Mutating a minibinder against a Sulfobacillus thioesterase

A tyrosine, able both to pack with its ring and to hydrogen bond with its hydroxyl, marked the binding site on the target, a thioesterase from Sulfobacillus sp. hq2. A 93-residue minibinder was mutated against this site, and each variant was compared with the current lead, the best design up to that point. Every structure and binding outcome here was computed, and nothing was measured.

Target sequence: MEQDDEPTPGQDIWRTKVAWGDTDAAGFVFYPNYFAWFDEATHHFIGSLAQSSPQWFTVERIGFPLLEASIQFFAPLHFGDPIEVSTTVEHVGNKSMTLLHDIVCRGQRIAHGREKRAWVTFKDVETPVAIPIPETVRPELLRRLVSQQSS

Starting binder sequence: DDDDDDFVPGLVIMRAFRDGRVELLVFPYFEDYIDDLEDVLEELVRDFPGARLERRRFRGRTIFVVYFEDEDDVDRFVRELRREFGRRIRRRR

Modelled complex:
Amino acid sequence: MEQDDEPTPGQDIWRTKVAWGDTDAAGFVFYPNYFAWFDEATHHFIGSLAQSSPQWFTVERIGFPLLEASIQFFAPLHFGDPIEVSTTVEHVGNKSMTLLHDIVCRGQRIAHGREKRAWVTFKDVETPVAIPIPETVRPELLRRLVSQQSS
Amino acid sequence: DDDDDDFVPGLVIMRAFRDGRVELLVFPYFEDYIDDLEDVLEELVRDFPGARLERRRFRGRTIFVVYFEDEDDVDRFVRELRREFGRRIRRRR
Repeated sequence: MEQDDEPTPGQDIWRTKVAWGDTDAAGFVFYPNYFAWFDEATHHFIGSLAQSSPQWFTVERIGFPLLEASIQFFAPLHFGDPIEVSTTVEHVGNKSMTLLHDIVCRGQRIAHGREKRAWVTFKDVETPVAIPIPETVRPELLRRLVSQQSS
Repeated sequence: DDDDDDFVPGLVIMRAFRDGRVELLVFPYFEDYIDDLEDVLEELVRDFPGARLERRRFRGRTIFVVYFEDEDDVDRFVRELRREFGRRIRRRR
């Protein structure tokens, strides 16, 4: 085994490094870059379930745009820092899902994100319309719920 | 139920919590709607005491930041923002 960073059950991990362009003049990562990382992590996660994000969007004309997000910051990131962005499922609605993201750098907690996303169709419409979560995806999301079992 | 028909396509809303202060980063998915979004935000901010709106540029993209003194106002602001922007987008179609 090259690595011992296997994800916990129900967790997906996307790995990258902080690029020069992700930082501001003070050397800190700027807010929209955290959003971009959560977005990449979401696509990585969804791509592991049923079919890849490009197939959802380009073939099925289905997307899962952000409805809202919140971010808590615990520690800074700098150019060149390796990060792991984990994704888990907090809630599964009829047409929406809520995802949790955690960013870790060298074992240190960096940030926590919570994202609500709607499933939508772009097919034969002028603006996206909310749809029920696809049946090929819904069971996979449910299998990955983080705290469902407490009830 | 939050899942019913309240999606407003073309608007990205992100909440940031720092040191007990809430900031909203808001930008349109479709850049053509920047002026529409700014108009909606300017009108909404007038109804929220202590709220401030900033227009910022980031890598050639326009982003709006709304600062709140009272965290309790954020949920209502977001609901009204989605409603008012949604109405404006629908009227253009």

In the starting model, the binder's first strand paired with the target's strand at Ala69 and Ile71. Binder side chains reached the helical patch around target Tyr31, Pro32 and Phe35, while the binder's acidic N-terminal loop met target Gly93 to Ser96.

The first trial changed binder Arg15 to Tyr and Phe17 to Ile. With both mutations made, binding to the target was likely to be comparable. Tyr15 kept the arginine's backbone hydrogen bonds to target Ala69 and Ile71 and its packing against Ser70. Ile17 kept the backbone bond to Ile71 but lost the phenylalanine's contact with Ser70. The mutations could have been individually neutral or could have offset each other, and the starting design remained the current lead.

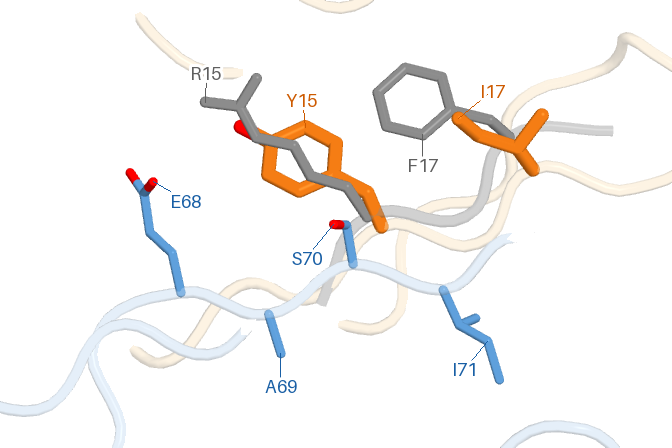
Arg15 to Tyr and Phe17 to Ile beside target Glu68, Ala69, Ser70 and Ile71, with old side chains gray, new ones orange and target residues blue. Here and below, any dashes link polar atoms that lie close in one sampled model; the text counts only contacts that most of the models share.

The second trial changed binder Pro9 to Ala, after which the modeled interface was plausibly as stable as before. This loop proline had rested against target Pro128, whereas alanine made no lasting contact. Binder Arg82 also lost its hydrogen bond to the backbone of target Leu67. Neither contact appeared essential, but the mutation brought no advantage and was not kept.

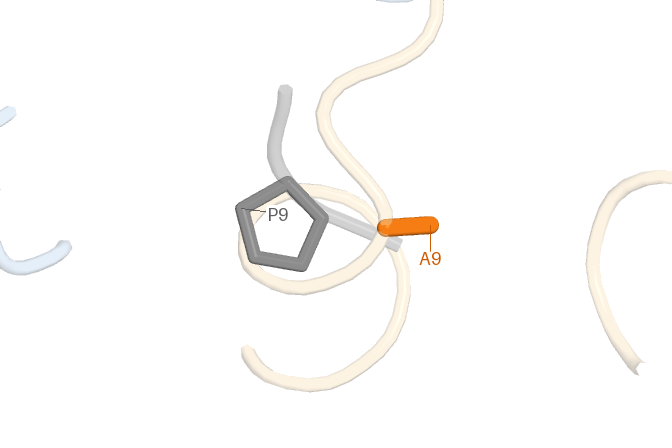
Pro9 to Ala, with the old binder laid onto the new pose and no target residue close enough to draw.

In the third trial, binder Asp6 went to Leu and Arg15 to Tyr. Introduced together, they were predicted to improve binding. Asp6 had made no consistent contact from the N-terminal loop, while leucine brushed target Leu67, Ser96 and Lys116. Tyr15 preserved the strand pairing and packed against target Glu68 as well as Ser70, although the bond from binder Arg82 to target Leu67 disappeared. A nonpolar leucine and a broad ring may each have covered more of the target, but neither was tested alone. Both were carried forward in the new current lead.

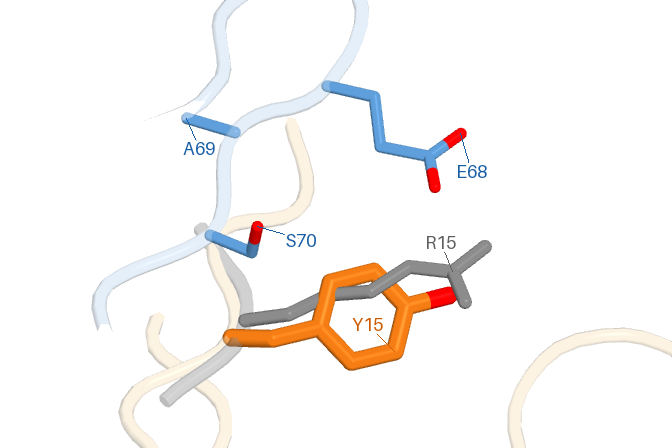
Arg15 to Tyr beside target Glu68, Ala69 and Ser70.

The fourth trial changed Ala16 to Gly in the binder's first strand. Next to the current lead, this variant was predicted to bind worse. Alanine had packed against target Tyr31, and glycine offered only a backbone hydrogen bond to it. The bond from binder Glu23 to Tyr31 was lost, as were those from binder Asp3 to target Lys95 and Ser96. Removing the methyl group probably cost a snug contact and made the strand more flexible, so Ala16 stayed.

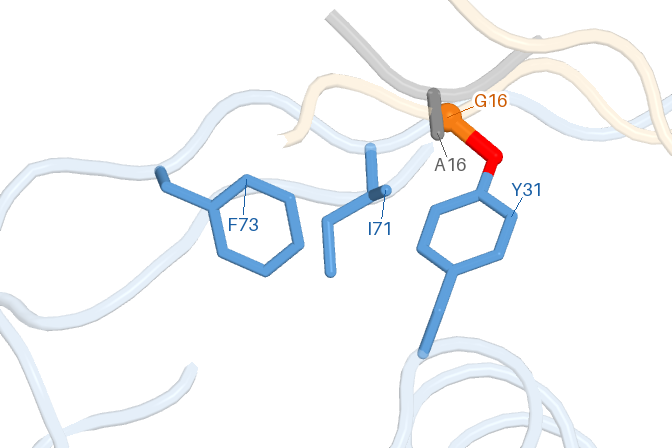
Ala16 to Gly near target Tyr31, Ile71 and Phe73.

The fifth trial combined binder Met14 to Phe with binder Phe30 to Ser. Modeling suggested that the binder lost affinity. Phe14, in the first strand, touched target Phe35 and Ala69 just as methionine had. Ser30, in a loop, gave up the ring's packing against target Thr127 and Pro128. That was the more visible loss, but a poorer fit of the rigid ring at position 14 could also have contributed. Neither mutation was retained.

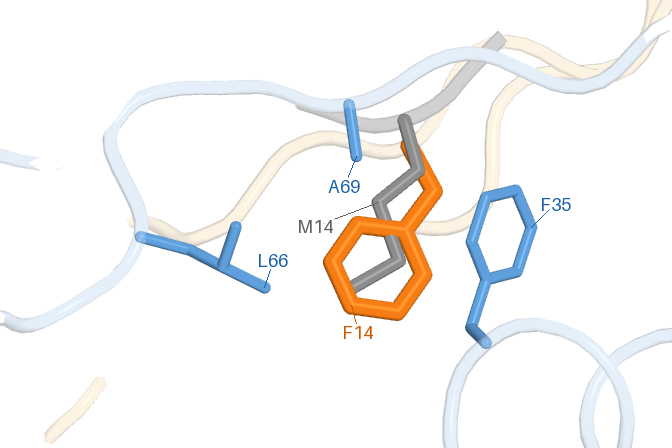
Met14 to Phe beside target Phe35, Leu66 and Ala69.

In the sixth trial, binder Tyr15 went to Leu, and binding was likely to be poorer. Leucine kept the backbone bond to target Ile71 but lost the one to Ala69, along with the packing against Glu68 and Ser70. A shorter, branched side chain may have lain less well across the target strand, and the tyrosine was kept.

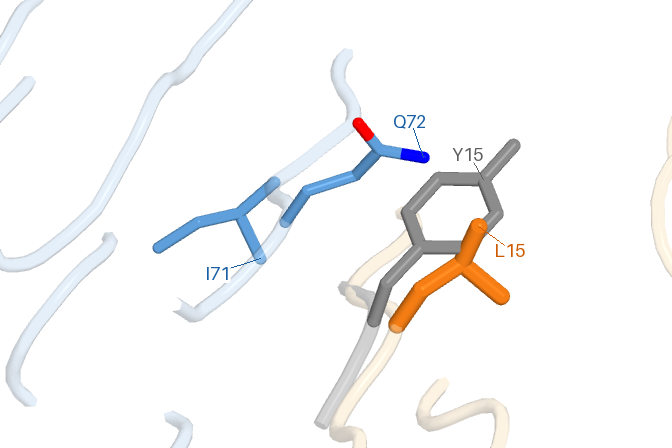
Tyr15 to Leu near target Ile71 and Gln72, with the old binder laid onto the new pose.

The seventh trial changed Val12 to Ser, near the start of the binder's first strand. The predicted interface was plausibly more stable. Valine had packed against target Leu66, whereas serine hydrogen bonded to that residue's backbone. Binder Met14 gained packing against Leu66 and binder Val8 reached target Ala130, while binder Phe17 lost touch with target Gln72. A small polar side chain probably suited this spot because it could satisfy an available backbone group and leave room for its neighbors. The variant became the current lead.

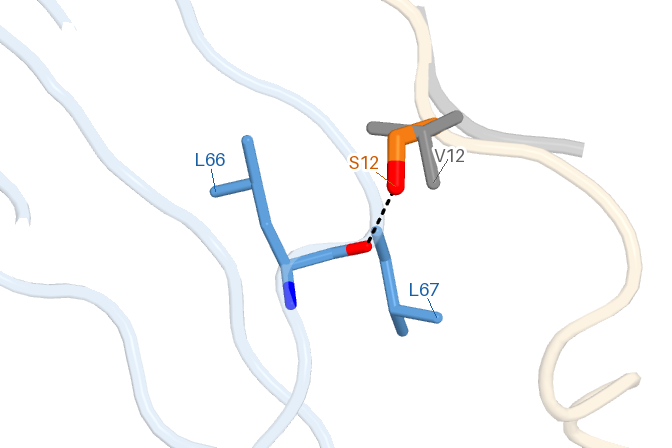
Val12 to Ser beside target Leu66 and Leu67.

The eighth trial changed Phe58 to Glu in the binder's third strand. Once introduced, this mutation was predicted to impair binding severely. The ring had covered target Phe30, Pro32, Asn33 and Ala36, and glutamate touched only Phe30. The binder shifted on the target, and its distant Asp3 lost contacts with target Asn94, Lys95 and Ser96. A charged group was probably a poor substitute for a ring on this largely nonpolar patch, and the variant was dropped.

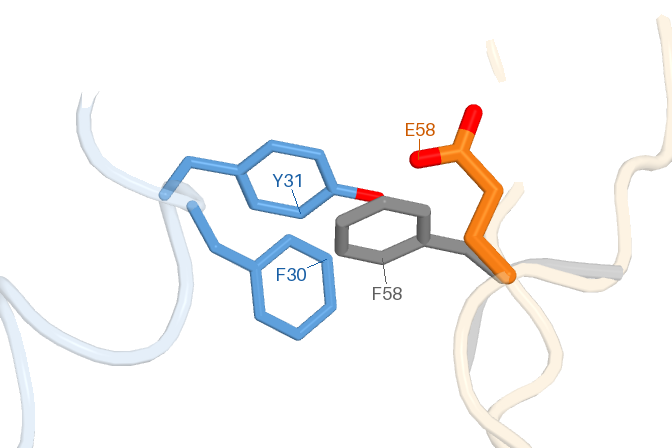
Phe58 to Glu near target Phe30 and Tyr31, with the old binder laid onto the new pose.

The ninth trial changed binder Tyr15 to Gly. Compared with the current lead, the variant was expected to bind far worse. Tyrosine had hydrogen bonded to target Glu68, packed against Glu68 and Ser70, and paired through its backbone with Ala69 and Ile71. With glycine, the binder could not be placed reliably, so no new contacts could be read. Glycine removes the side chain and tends to destabilize strands, either of which might have explained the result. Tyr15 stayed.

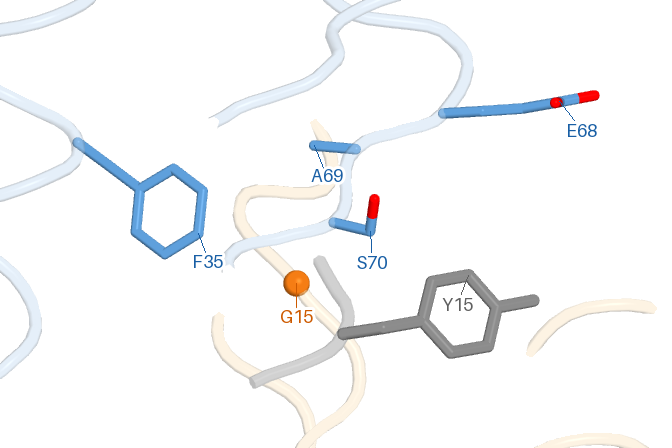
Tyr15 to Gly near target Phe35, Glu68, Ala69 and Ser70.

In the tenth trial, binder Ala16 went to Pro, and modeling suggested a large loss of affinity. Proline still packed against target Tyr31 and added Phe35. However, binder Tyr15 lost target Glu68, and binder Phe17 moved onto Tyr31, giving up Ser70 and its backbone bond to Ile71. Proline restricts the backbone and lacks an amide hydrogen, so it probably distorted the pairing strand. Alanine was retained, having outperformed both a more flexible and a more rigid replacement.

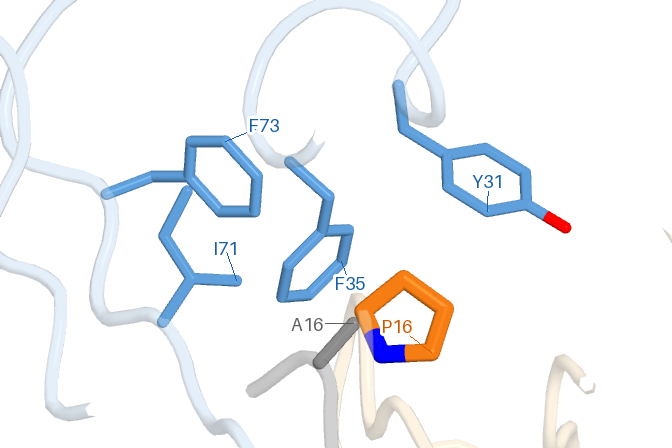
Ala16 to Pro near target Tyr31, Phe35, Ile71 and Phe73.

The eleventh trial changed Asp3 to Asn in the binder's N-terminal loop, and binding was likely to be poorer. Aspartate had packed against target Asn94 and Lys95 and hydrogen bonded to the backbone of Lys95 and Ser96, as well as to the Ser96 side chain. Asparagine held none of these. Binder Leu6 and Val8 also lost packing, though binder Phe7 found target Leu67 and Ala118. Since the two side chains are similar in size, the negative charge and its strong acceptance of hydrogen bonds were probably what mattered. Asp3 was kept.

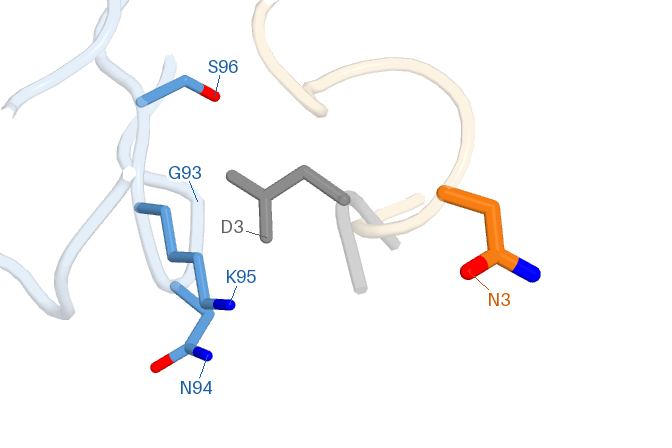
Asp3 to Asn beside target Gly93, Asn94, Lys95 and Ser96.

The twelfth trial changed binder Phe17 to Ile on its own. The modeled interface was plausibly much less stable. Phenylalanine had packed against target Ser70 and made a backbone bond to Ile71, whereas isoleucine only grazed Ile71 and Phe73. Binder Ile13 lost its backbone bond to target Leu67, although binder Arg82 regained one there. The ring seemed to support the strand pairing in this design, and it stayed. The same mutation had been tolerated alongside Arg15 to Tyr in the first trial, so its cost may have been masked there or may have depended on the surrounding sequence.

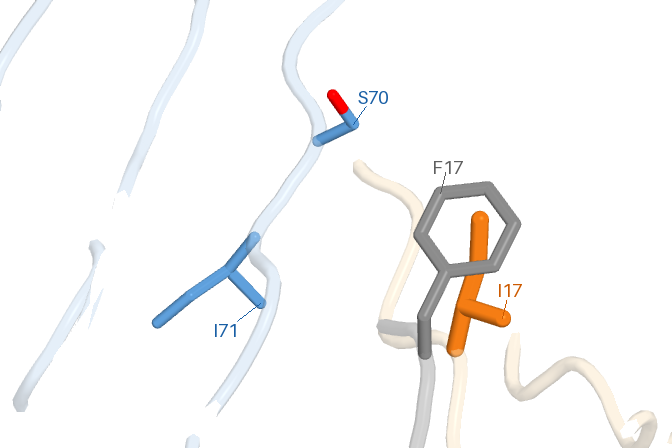
Phe17 to Ile beside target Ser70 and Ile71.

The thirteenth trial changed Arg59 to Met in a binder loop, which was predicted to impair binding greatly. Arginine had formed a salt bridge with target Asp22, hydrogen bonded to Asn33 and packed against Ala36. Methionine made only glancing contact with Asn33, and binder Phe30 lost target Thr127. Methionine is long but uncharged and cannot donate side-chain hydrogen bonds, which suggested that this spot needed arginine's charged tip. The mutation was discarded.

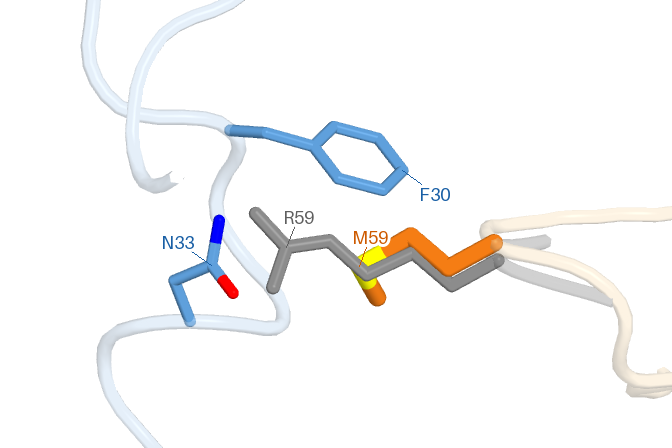
Arg59 to Met near target Phe30 and Asn33, with the old binder laid onto the new pose.

The fourteenth trial changed Phe27 to Ile in the binder's second strand. Next to the current lead, this variant was predicted to bind better. Neither side chain touched the target consistently. Nearby, binder Tyr29 gained a hydrogen bond to the backbone of target Leu66 and lost packing against Phe122, while binder Tyr15 and Glu23 lost packing against target Glu68 and Tyr31, respectively. These mixed changes did not clearly explain the gain, though isoleucine may have altered the binder's internal packing. The variant became the current lead.

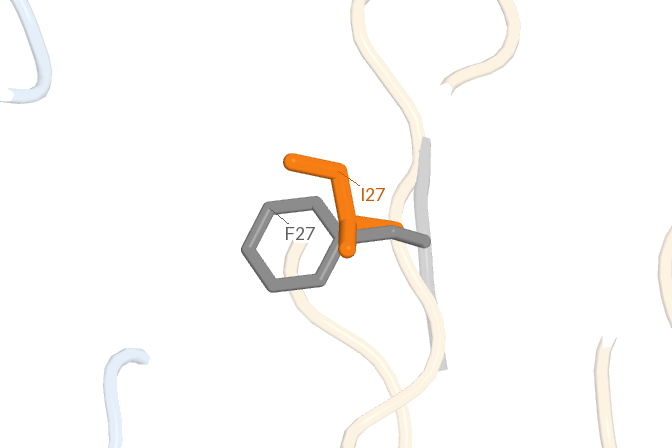
Phe27 to Ile, with no target residue close enough to draw.

The fifteenth trial paired binder Ser12 to Val with Phe17 to Pro. Modeling suggested that the binder lost much of its affinity. Ser12 had packed and hydrogen bonded at target Leu66, and Phe17 had packed against Ser70 and Gln72 while bonding to the Ile71 backbone. The variant had no dependable placement on the target. Proline was the likelier cause, because it cannot donate a backbone hydrogen bond and Val12 had been tolerated earlier, but the trial did not separate them. Both were dropped.

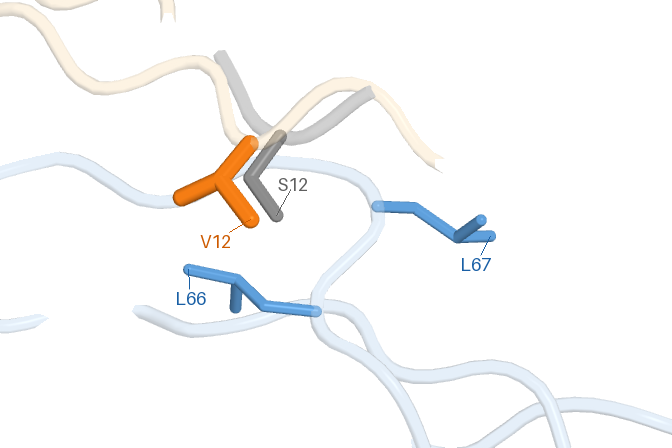
Ser12 to Val beside target Leu66 and Leu67, with the variant laid onto the earlier design's pose.

In the sixteenth trial, binder Met14 went to Tyr, and binding was likely to be far poorer. Tyrosine kept methionine's packing against target Phe35 and Leu66 and added Ala69. Binder Tyr15 regained target Glu68, while binder Leu6 lost target Lys95. These contacts did not account for so large a decline. A rigid ring with a polar hydroxyl may have fitted this nonpolar spot less well than flexible methionine, which was kept.

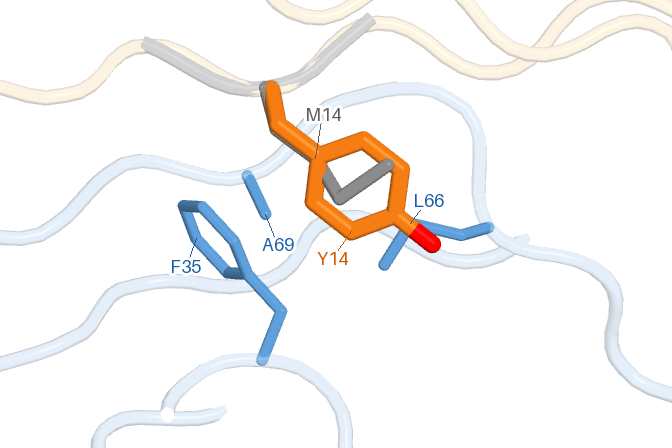
Met14 to Tyr beside target Phe35, Leu66 and Ala69.

The seventeenth trial changed Glu23 to Met in the binder's second strand. The predicted interface was plausibly less stable. Glutamate had hydrogen bonded to target Tyr31, whereas methionine packed against it, and binder Arg18 formed a hydrogen bond to the tyrosine instead. Carboxylates are strong acceptors for a tyrosine hydroxyl, and the replacement contacts apparently did not compensate. Glu23 stayed.

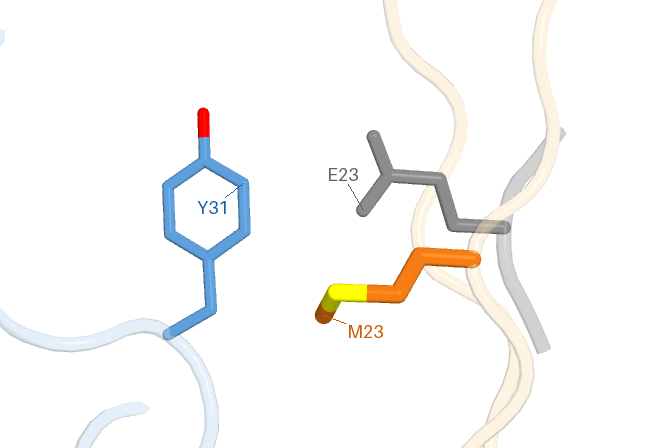
Glu23 to Met beside target Tyr31.

The eighteenth trial returned to binder Tyr15 to Leu. In this newer background, the mutation was predicted to impair binding severely. Leucine preserved the backbone bonds to target Ala69 and Ile71 and the packing against Ser70. Elsewhere, binder Glu23 gained packing against target Tyr31 and binder Val8 lost target Val120. The contacts offered little explanation, but the direction agreed with the sixth trial, and the mutation was not kept.

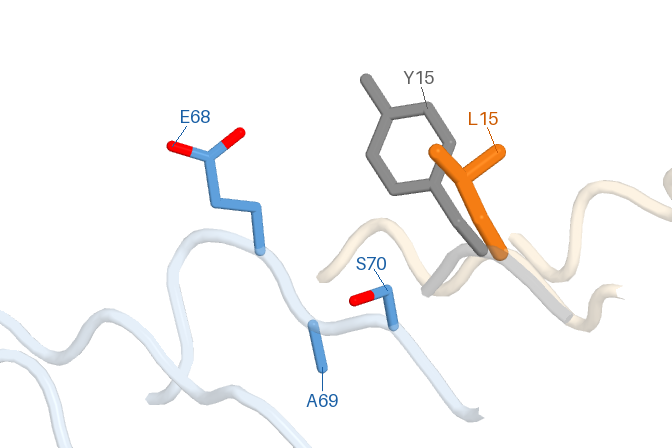
Tyr15 to Leu beside target Glu68, Ala69 and Ser70.

The best design overall came from the fourteenth trial and carried Asp6 to Leu, Val12 to Ser, Arg15 to Tyr and Phe27 to Ile. It was predicted to bind far better than the starting design, with a confidently modeled interface.

Final binder sequence: DDDDDLFVPGLSIMYAFRDGRVELLVIPYFEDYIDDLEDVLEELVRDFPGARLERRRFRGRTIFVVYFEDEDDVDRFVRELRREFGRRIRRRR

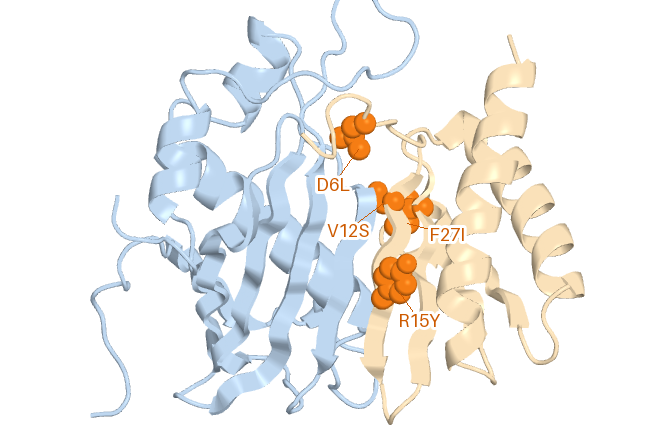
The whole final complex, with the target pale blue, the binder pale orange and side chains that differ from the start shown as orange spheres.

For this target, the predictions favored a regular binder strand, with Ile13, Tyr15 and Phe17 pairing against target Leu67, Ala69 and Ile71. Along it, they favored a small hydrogen-bonding serine at position 12, flexible methionine at 14 against target Phe35 and Leu66, alanine at 16 against target Tyr31, and aromatic rings at 15 and 17 over target Ser70. Around the strand, they favored binder Phe58 on the patch at target Pro32, and charged side chains with specific partners: binder Asp3 for target Asn94 to Ser96, binder Glu23 for target Tyr31, and binder Arg59 for target Asp22 and Asn33. Leucine at binder position 6 was favored only as part of a pair, and isoleucine at 27 seemed to help indirectly. The predictions argued against glycine or proline in the middle of the pairing strand, leucine at 15, a ring at 14, an acid at 58, and neutral replacements for those charged side chains.